The target is an ArsR-type helix-turn-helix DNA-binding domain protein from Eubacteriales. Its site is a mostly helical surface, where aromatic and aliphatic side chains lie among several glutamates and an adjoining loop.

Target sequence: MGSLKKIAEFYNALADETRLTILEMLSRQEMCACEIVVGVSLSQPTVSHHLKILRQAELITAKKDGKWVYYTLNADVFQSFFPEDKHSVIEDYAEPIRKLLNQRPSPSPSPLHSKNASCLLKIDET

The starting design is a 66-residue helical minibinder: SRMVRYFKAALPIAKYLGLGSPRDLEILYWAFSIILDIVMPEESPEEKARIRQEMREALEEFLAEQ

Here is the predicted structure of the unmutated complex.
């Protein structure tokens, strides 16, 4: 499990307008799934799919309060990517990736949606 | 600000991950605007507006380089 894989999961979880709307709503208050469904005006299965992606990236947590399951932001994960006085792992990859992007880009659209994150790490480690 | 620095770093990473279309990067800006309120909840609204403007300028500069 590499740091770039965690960064990729973080970015992919944020790369959707519905998921950002959910995160913005949860930044104001905790909510159950039904409140989220009403707030985004989508079907319950669609909202459940988005919540699963956000949970897998650890951006939200679920807690039971009686018979209800409530979702809240996991602020610690956000803080871990954006530390005040420490170097962020995000910064470790920015310059090597910028150099790679300045090479002639491949016509292939997106080699990093799956296992290709390890190729970047091999370049950095060589 | 640290958020501007992190947003500038995030742009090339997002592009490399296949999330580099102008629309994808606007979504990233929106994400960082939300994150700003999460990680800096006690920062003044005036400073947050300045940080958001600097992130917007960084996005426009990055898009101009592409």

All structures and binding effects described here come from computation, and laboratory measurements might tell a different story.

At the start, the binder's first helix runs along the target from Phe82 to Leu101 and also reaches its Tyr11. The second helix covers the target from Leu14 to Glu24 and around Phe78, while the third makes little contact. Each round edits the best design so far, and its edits are carried forward only if they improve on that design.

In round 1, changing binder leucine 17 to alanine puts the design behind in the prediction. The leucine, late in the first helix, rests against target Ala8 and Tyr11, whereas alanine only grazes target Leu112 and Leu120. Binder Ala14 and Leu19 also lose touch with target Tyr11, suggesting that the leucine supports a small hydrophobic cluster.

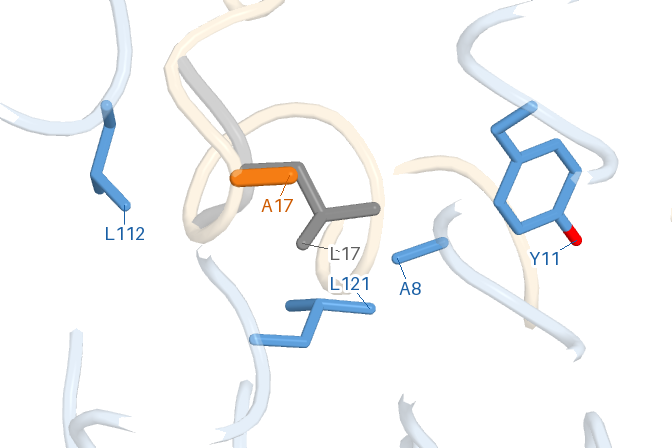
Binder leucine 17 to alanine, with the old side chain in gray, the new one in orange, and target Ala8, Tyr11, Leu112 and Leu121 in blue. The close-ups each come from a single predicted structure, whose polar contacts are dashed; only those that persist from model to model count as bonds in the text.

Round 2 combines leucine 17 to histidine with isoleucine 34 to arginine, and the pair comes out behind. Histidine keeps target Ala8 but loses Tyr11. On the second helix, arginine stays against target Leu20, hydrogen-bonds to Thr21 and turns the contact with Glu24 into a salt bridge. However, the binder shifts, and its Asp37 ends up near the like charge of target Glu24. Repulsion and lost packing may outweigh the new bonds, though neither edit can be blamed alone.

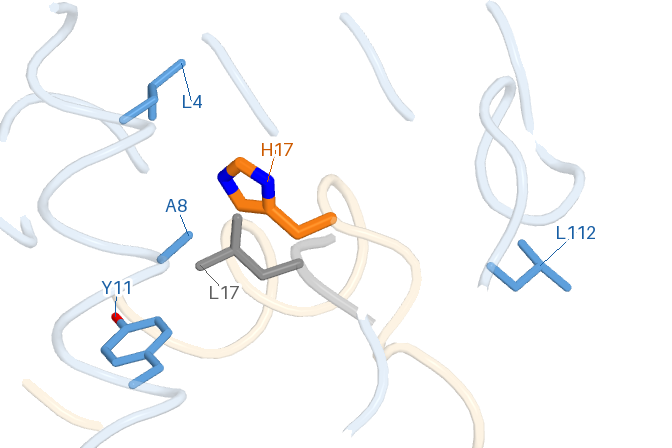
Binder leucine 17 to histidine, beside target Leu4, Ala8, Tyr11 and Leu112.

With tyrosine 16 to lysine, round 3 falls behind in the prediction. The first-helix tyrosine spans target Ile97, Leu100 and Leu120, and lysine retains only Ile97. A slender, charged side chain probably covers this nonpolar patch less well than a ring.

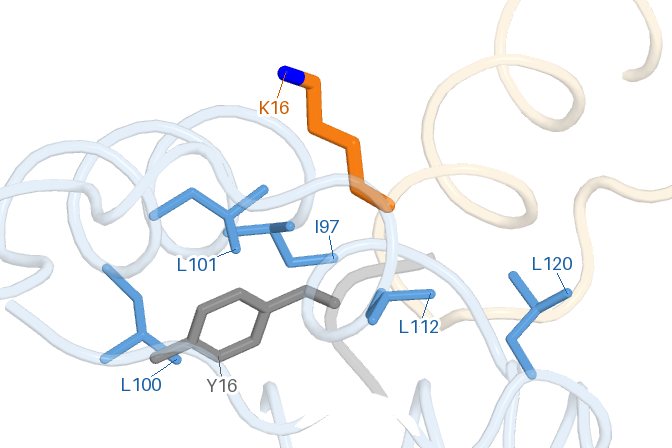
Binder tyrosine 16 to lysine, near target Ile97, Leu100, Leu101 and Leu120.

Round 4 changes tyrosine 6 to lysine and comes out about level, so the edit is not kept. From the first helix, lysine reproduces the tyrosine's contacts with target Phe82, Pro83, Ser88 and Glu91, and its hydrogen bonds to the backbone of Pro83 and Lys86. It adds a salt bridge to target Glu91, but binder Arg2 and Met3 let go of the target loop, which may cancel the gain.

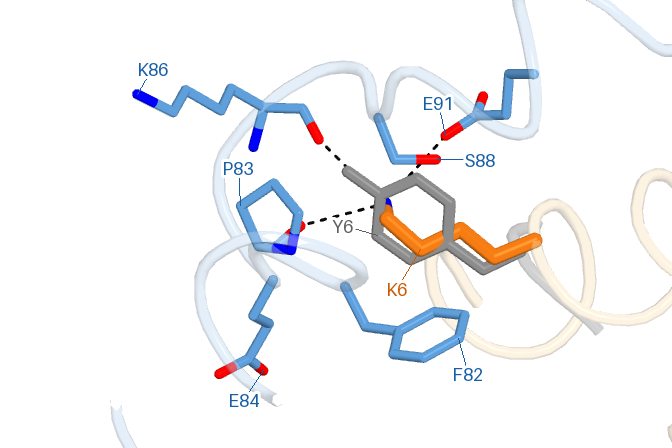
Binder tyrosine 6 to lysine, with target Phe82, Pro83, Lys86, Ser88 and Glu91.

Arginine 2 to lysine and phenylalanine 32 to arginine together leave round 5 behind in the prediction. At binder position 2, the hydrogen bond moves from the backbone of target Phe82 to that of Glu84. On the second helix, Arg32 keeps the contact with target Phe82 and adds packing and a hydrogen bond with Tyr11, while binder Ala14 and Leu17 lose that tyrosine. Placing a charge among these aromatic rings may be costly, but the two edits are not separated.

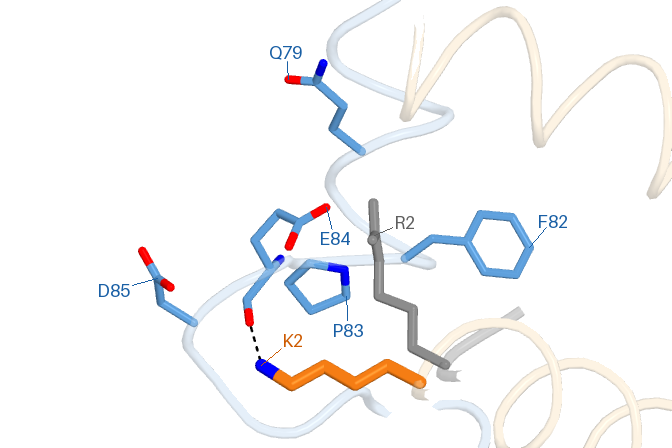
Binder arginine 2 to lysine, near target Phe82, Pro83, Glu84 and Asp85.

In round 6, phenylalanine 62 to valine leaves the prediction essentially unchanged. This third-helix residue only brushes target Arg98, and valine makes no lasting contact. Binder Lys15 loses target Leu101 at no evident cost. The position seems peripheral, and the phenylalanine stays.

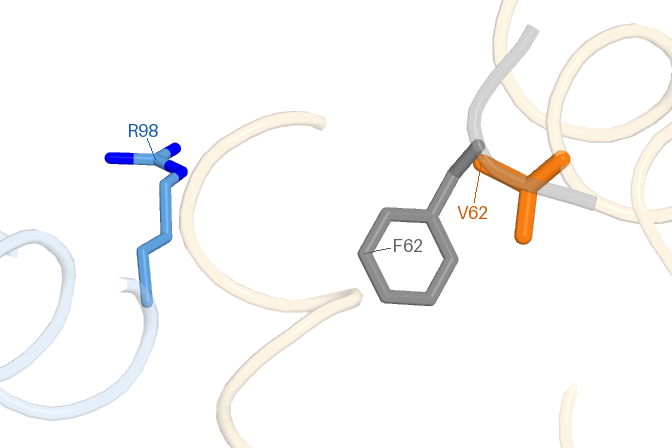
Binder phenylalanine 62 to valine, with target Arg98.

Round 7 pairs tyrosine 16 to tryptophan with isoleucine 35 to asparagine and comes out far behind. No reliable placement of the binder emerges, so there are no new contacts to interpret. Beforehand, binder Tyr16 covers the patch around target Ile97, and second-helix Ile35 sits against target Phe78 and Phe82. A bulkier ring at the first spot, a polar amide at the second, or both could be responsible.

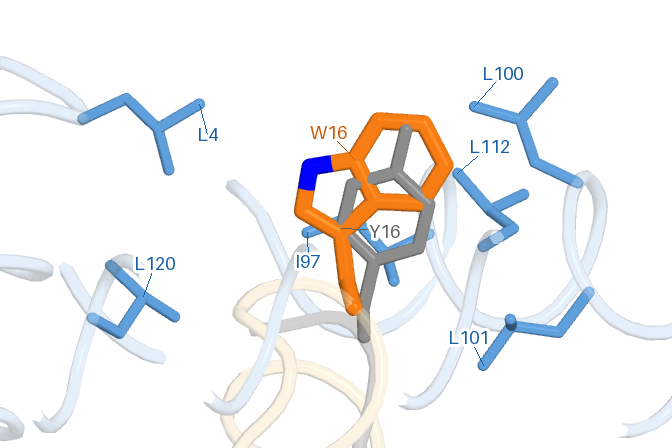
Binder tyrosine 16 to tryptophan, with target Ile97, Leu100, Leu101 and Leu120.

In round 8, tryptophan 30 to arginine comes out ahead in the prediction. The second-helix tryptophan lies against target Glu17 and Leu20, and arginine keeps only Leu20. Target Tyr11 meanwhile gains binder Leu28 and loses binder Ala14. These contacts do not clearly explain the gain, although a positive charge plausibly suits the neighborhood of target Glu17 and Glu24. Arg30 becomes part of the best design so far.

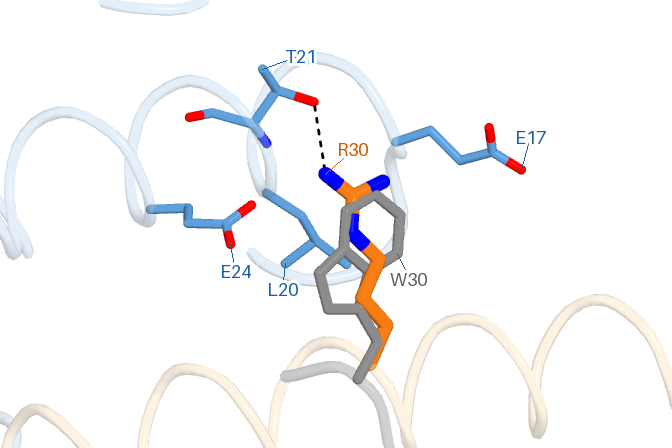
Binder tryptophan 30 to arginine, beside target Glu17, Leu20, Thr21 and Glu24.

Round 9 makes two edits, tyrosine 16 to asparagine and arginine 23 to lysine, and the prediction puts it far behind. Asparagine touches target Ile97 and Leu101 in place of Ile97 and Leu100. On the second helix, lysine fails to maintain the arginine's salt bridge to target Glu17. Poorer nonpolar coverage would agree with round 3, but the lost charge pair may also contribute.

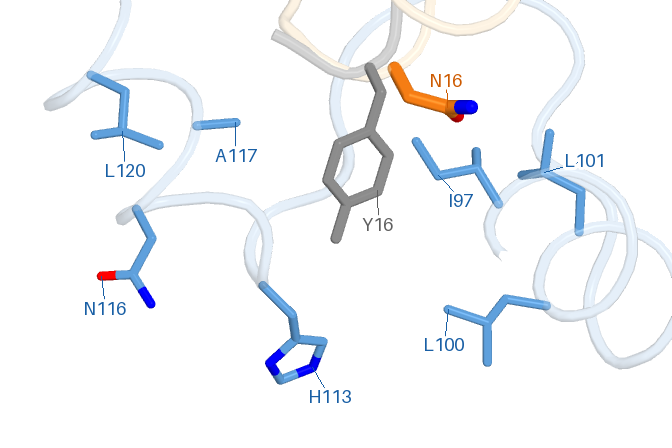
Binder tyrosine 16 to asparagine, near target Ile97, Leu100, Leu101 and Leu120.

Arginine 2 to isoleucine, in round 10, finishes about even with the best design so far and is set aside. Isoleucine keeps target Glu84 but not Pro83, and binder Met3 loses target Phe82, while binder Ala10 and Ala14 pick up target Tyr11. This end of the first helix appears to tolerate losing its positive side chain.

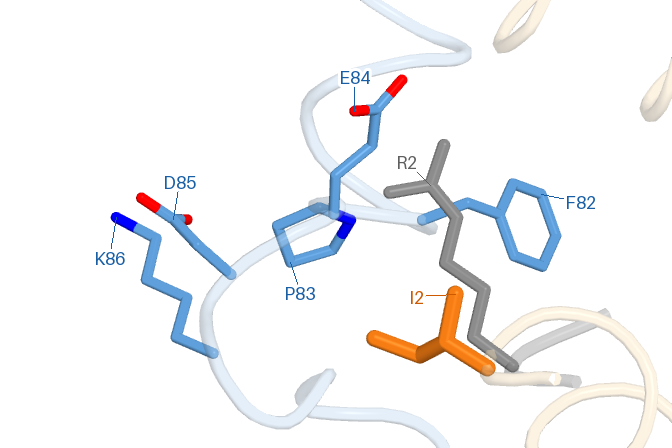
Binder arginine 2 to isoleucine, beside the target loop from Phe82 to Lys86.

Round 11 repeats tyrosine 6 to lysine, now on the design carrying Arg30, and it comes out behind. Lysine again preserves the tyrosine's contacts and forms a salt bridge with target Glu91. This time binder Arg2 loses target Pro83 and binder Leu28 loses target Tyr11, although three first-helix alanines gain contacts. The contacts offer no clear cause, but the comparison with round 4 suggests that an edit's effect can depend on the rest of the sequence.

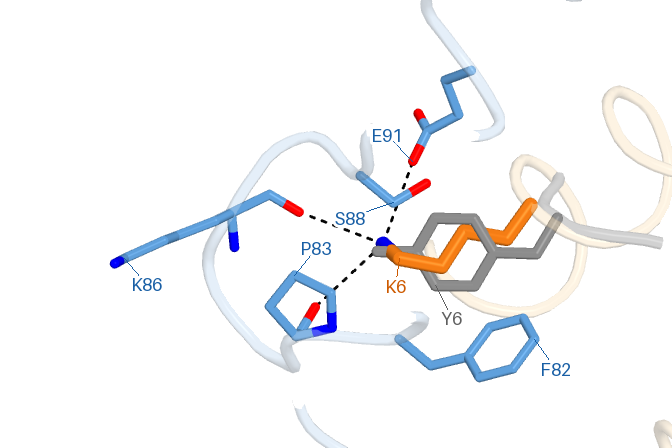
Binder tyrosine 6 to lysine, among target Phe82, Pro83, Lys86, Ser88 and Glu91.

In round 12, lysine 8 to leucine comes out neither ahead nor behind, and the lysine is retained. This first-helix position hydrogen-bonds to target Arg98 through its backbone both before and after the edit, which probably explains why the side chain matters little.

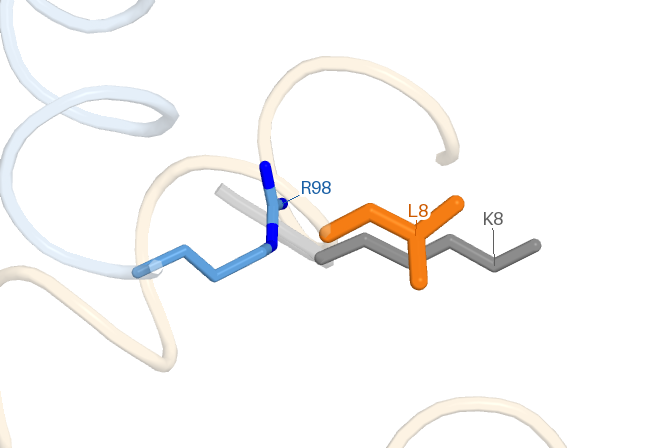
Binder lysine 8 to leucine, with target Arg98.

Changing isoleucine 35 to tryptophan sends round 13 far behind in the prediction. The indole still meets target Phe78 and Phe82 and also reaches Leu14. Elsewhere, binder Met3, Leu28 and Ala31 lose target Phe82, Tyr11 and Leu20, respectively. The large ring may prop the surfaces apart, gaining a local contact at the expense of the wider fit.

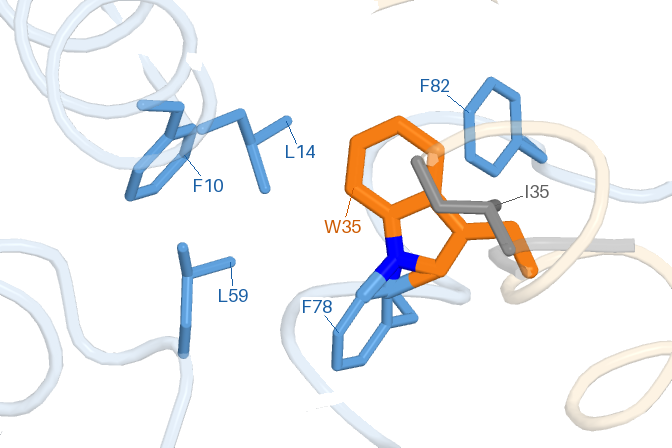
Binder isoleucine 35 to tryptophan, among target Phe10, Leu14, Leu59, Phe78 and Phe82.

Round 14 joins tyrosine 6 to lysine with alanine 9 to serine, and the result is behind the best design so far. Lysine once more pairs with target Glu91 but now loses Ser88, while serine touches target Glu91 as the alanine does. Binder Arg2 and Arg5 also give up packing in this region. Since the lysine alone falls behind in round 11, the serine need not be the cause, but it brings no rescue.

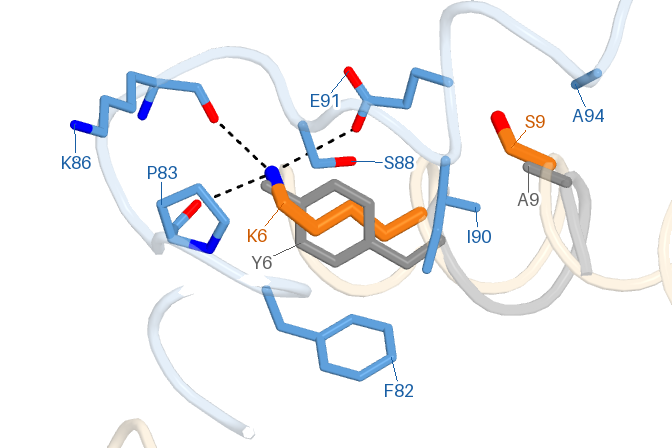
Binder tyrosine 6 to lysine and alanine 9 to serine, with target Phe82, Pro83, Ser88, Ile90 and Glu91.

In round 15, isoleucine 27 to arginine and glutamate 65 to glutamine together move ahead in the prediction. On the second helix, arginine keeps the isoleucine's contacts with target Ala15 and Leu20, reaches Asp16 and forms a salt bridge with Glu17. Binder Arg30 also gains a hydrogen bond to the backbone of target Glu17. Position 65, on the third helix, has no stable contact in either design. Better charge pairing is thus the likelier explanation, although neither edit is tested alone. Both are carried forward.

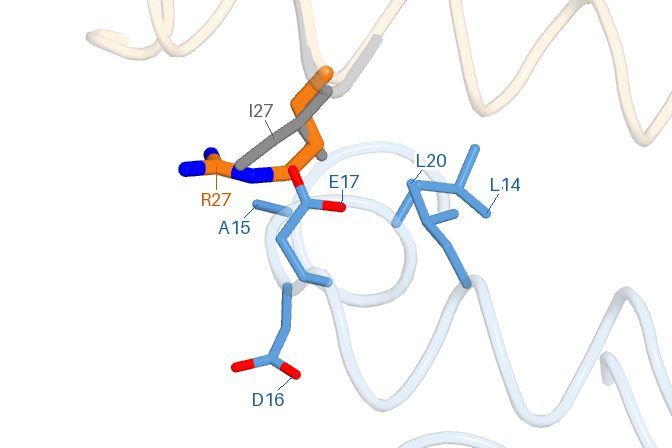
Binder isoleucine 27 to arginine, beside target Ala15, Asp16, Glu17 and Leu20.

Round 16 tries arginine 5 to lysine with leucine 19 to asparagine and comes out roughly level. Lysine preserves the first helix's salt bridge to target Glu91. In the binder's loop, asparagine gives up the leucine's contacts with target Tyr11 and Ala15, which seem dispensable in this combination. Neither edit is kept.

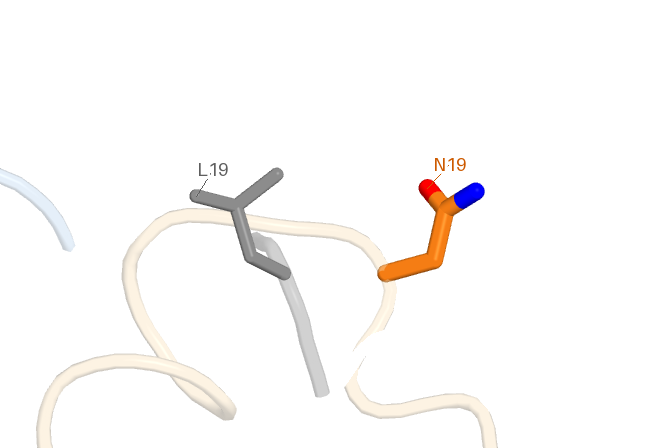
Binder leucine 19 to asparagine, with the old binder laid onto the new pose and no target residue close enough to draw.

With arginine 2 to alanine and leucine 17 to threonine, round 17 lands behind. Alanine loses the arginine's hold on target Phe82, Pro83 and Glu84. Threonine leaves target Ala8 and Tyr11 and merely skims Leu112 and Leu120, while binder Ala10 and Ala14 also part from target Tyr11. The resemblance to round 1 points toward position 17, though the edit at position 2 may add to the loss.

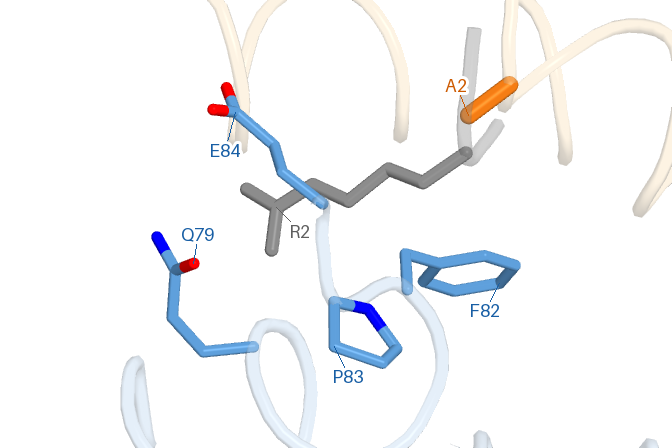
Binder arginine 2 to alanine, near target Gln79, Phe82, Pro83 and Glu84.

Round 18 changes phenylalanine 32 to histidine and comes out far ahead in the prediction, giving a new best design so far. Phenylalanine touches only target Phe82, whereas histidine keeps that contact and both packs against and hydrogen-bonds to target Tyr11. Binder Ile35 now reaches target Phe10, although binder Ala10, Ile13 and Ala14 lose target Tyr11. Arginine has the same partners at position 32 in round 5, where the paired edits fall behind. The advantage may therefore lie in supplying the hydrogen bond from a compact, largely neutral ring.

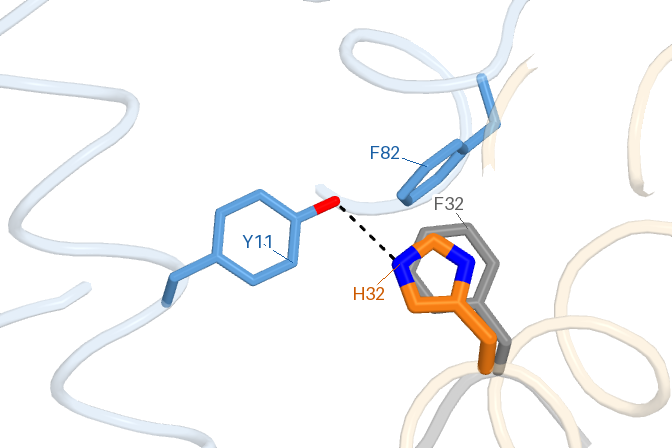
Binder phenylalanine 32 to histidine, with target Tyr11 and Phe82.

In round 19, isoleucine 35 to leucine drops the design far behind. Leucine retains target Phe78 and Phe82 but loses Phe10. Binder Arg2 and Arg30 also lose hydrogen bonds to the target backbone, at Pro83 and Glu17 respectively, despite some new packing elsewhere. Because the two side chains are isomers, the result suggests that this aromatic pocket is sensitive to where the chain branches.

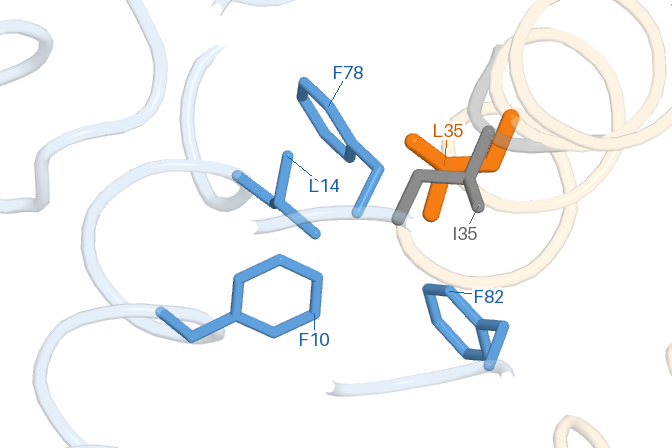
Binder isoleucine 35 to leucine, among target Phe10, Leu14, Phe78 and Phe82.

The best design overall is that of round 18: SRMVRYFKAALPIAKYLGLGSPRDLERLYRAHSIILDIVMPEESPEEKARIRQEMREALEEFLAQQ

It carries isoleucine 27 to arginine, tryptophan 30 to arginine, phenylalanine 32 to histidine and glutamate 65 to glutamine. It comes out far ahead of the starting design, and its interface is predicted with confidence.

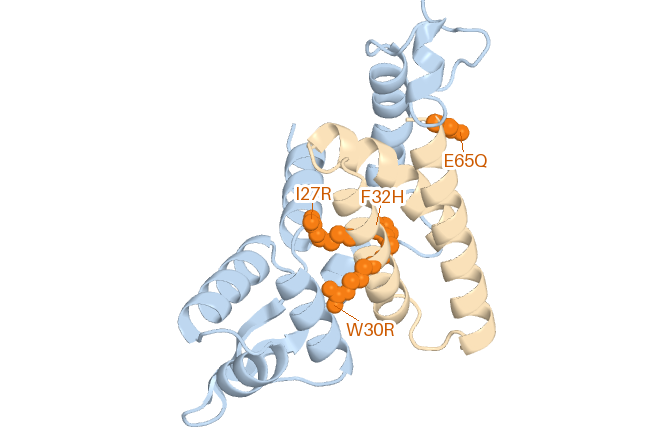
The whole final complex, with the target in pale blue, the binder in pale orange and the side chains that differ from the start as orange spheres.

Against this target, the predictions favor a second helix that fits the aromatic cluster closely. Binder position 35 does best as isoleucine, against target Phe10, Phe78 and Phe82. Leucine and tryptophan fall far behind there, as does a pair of edits that includes asparagine. Position 32 favors histidine, which touches target Phe82 while hydrogen-bonding to Tyr11. Along the acidic stretch, the favored design has arginines at positions 27 and 30. In the final model, the first lies across target Ala15, Asp16, Glu17 and Leu20, and the second forms salt bridges with target Glu17 and Glu24.

On the first helix, the predictions favor keeping Tyr6 against the target loop around Phe82, Tyr16 against target Ile97, and Leu17 against target Ala8. Binder positions 2, 8 and 62 tolerate the single edits tried, and positions 5 and 19 tolerate their paired edit. The changes to avoid are smaller or more polar side chains at positions 16 and 17, a different shape at position 35, and lysine at position 6, whose extra salt bridge never improves predicted binding.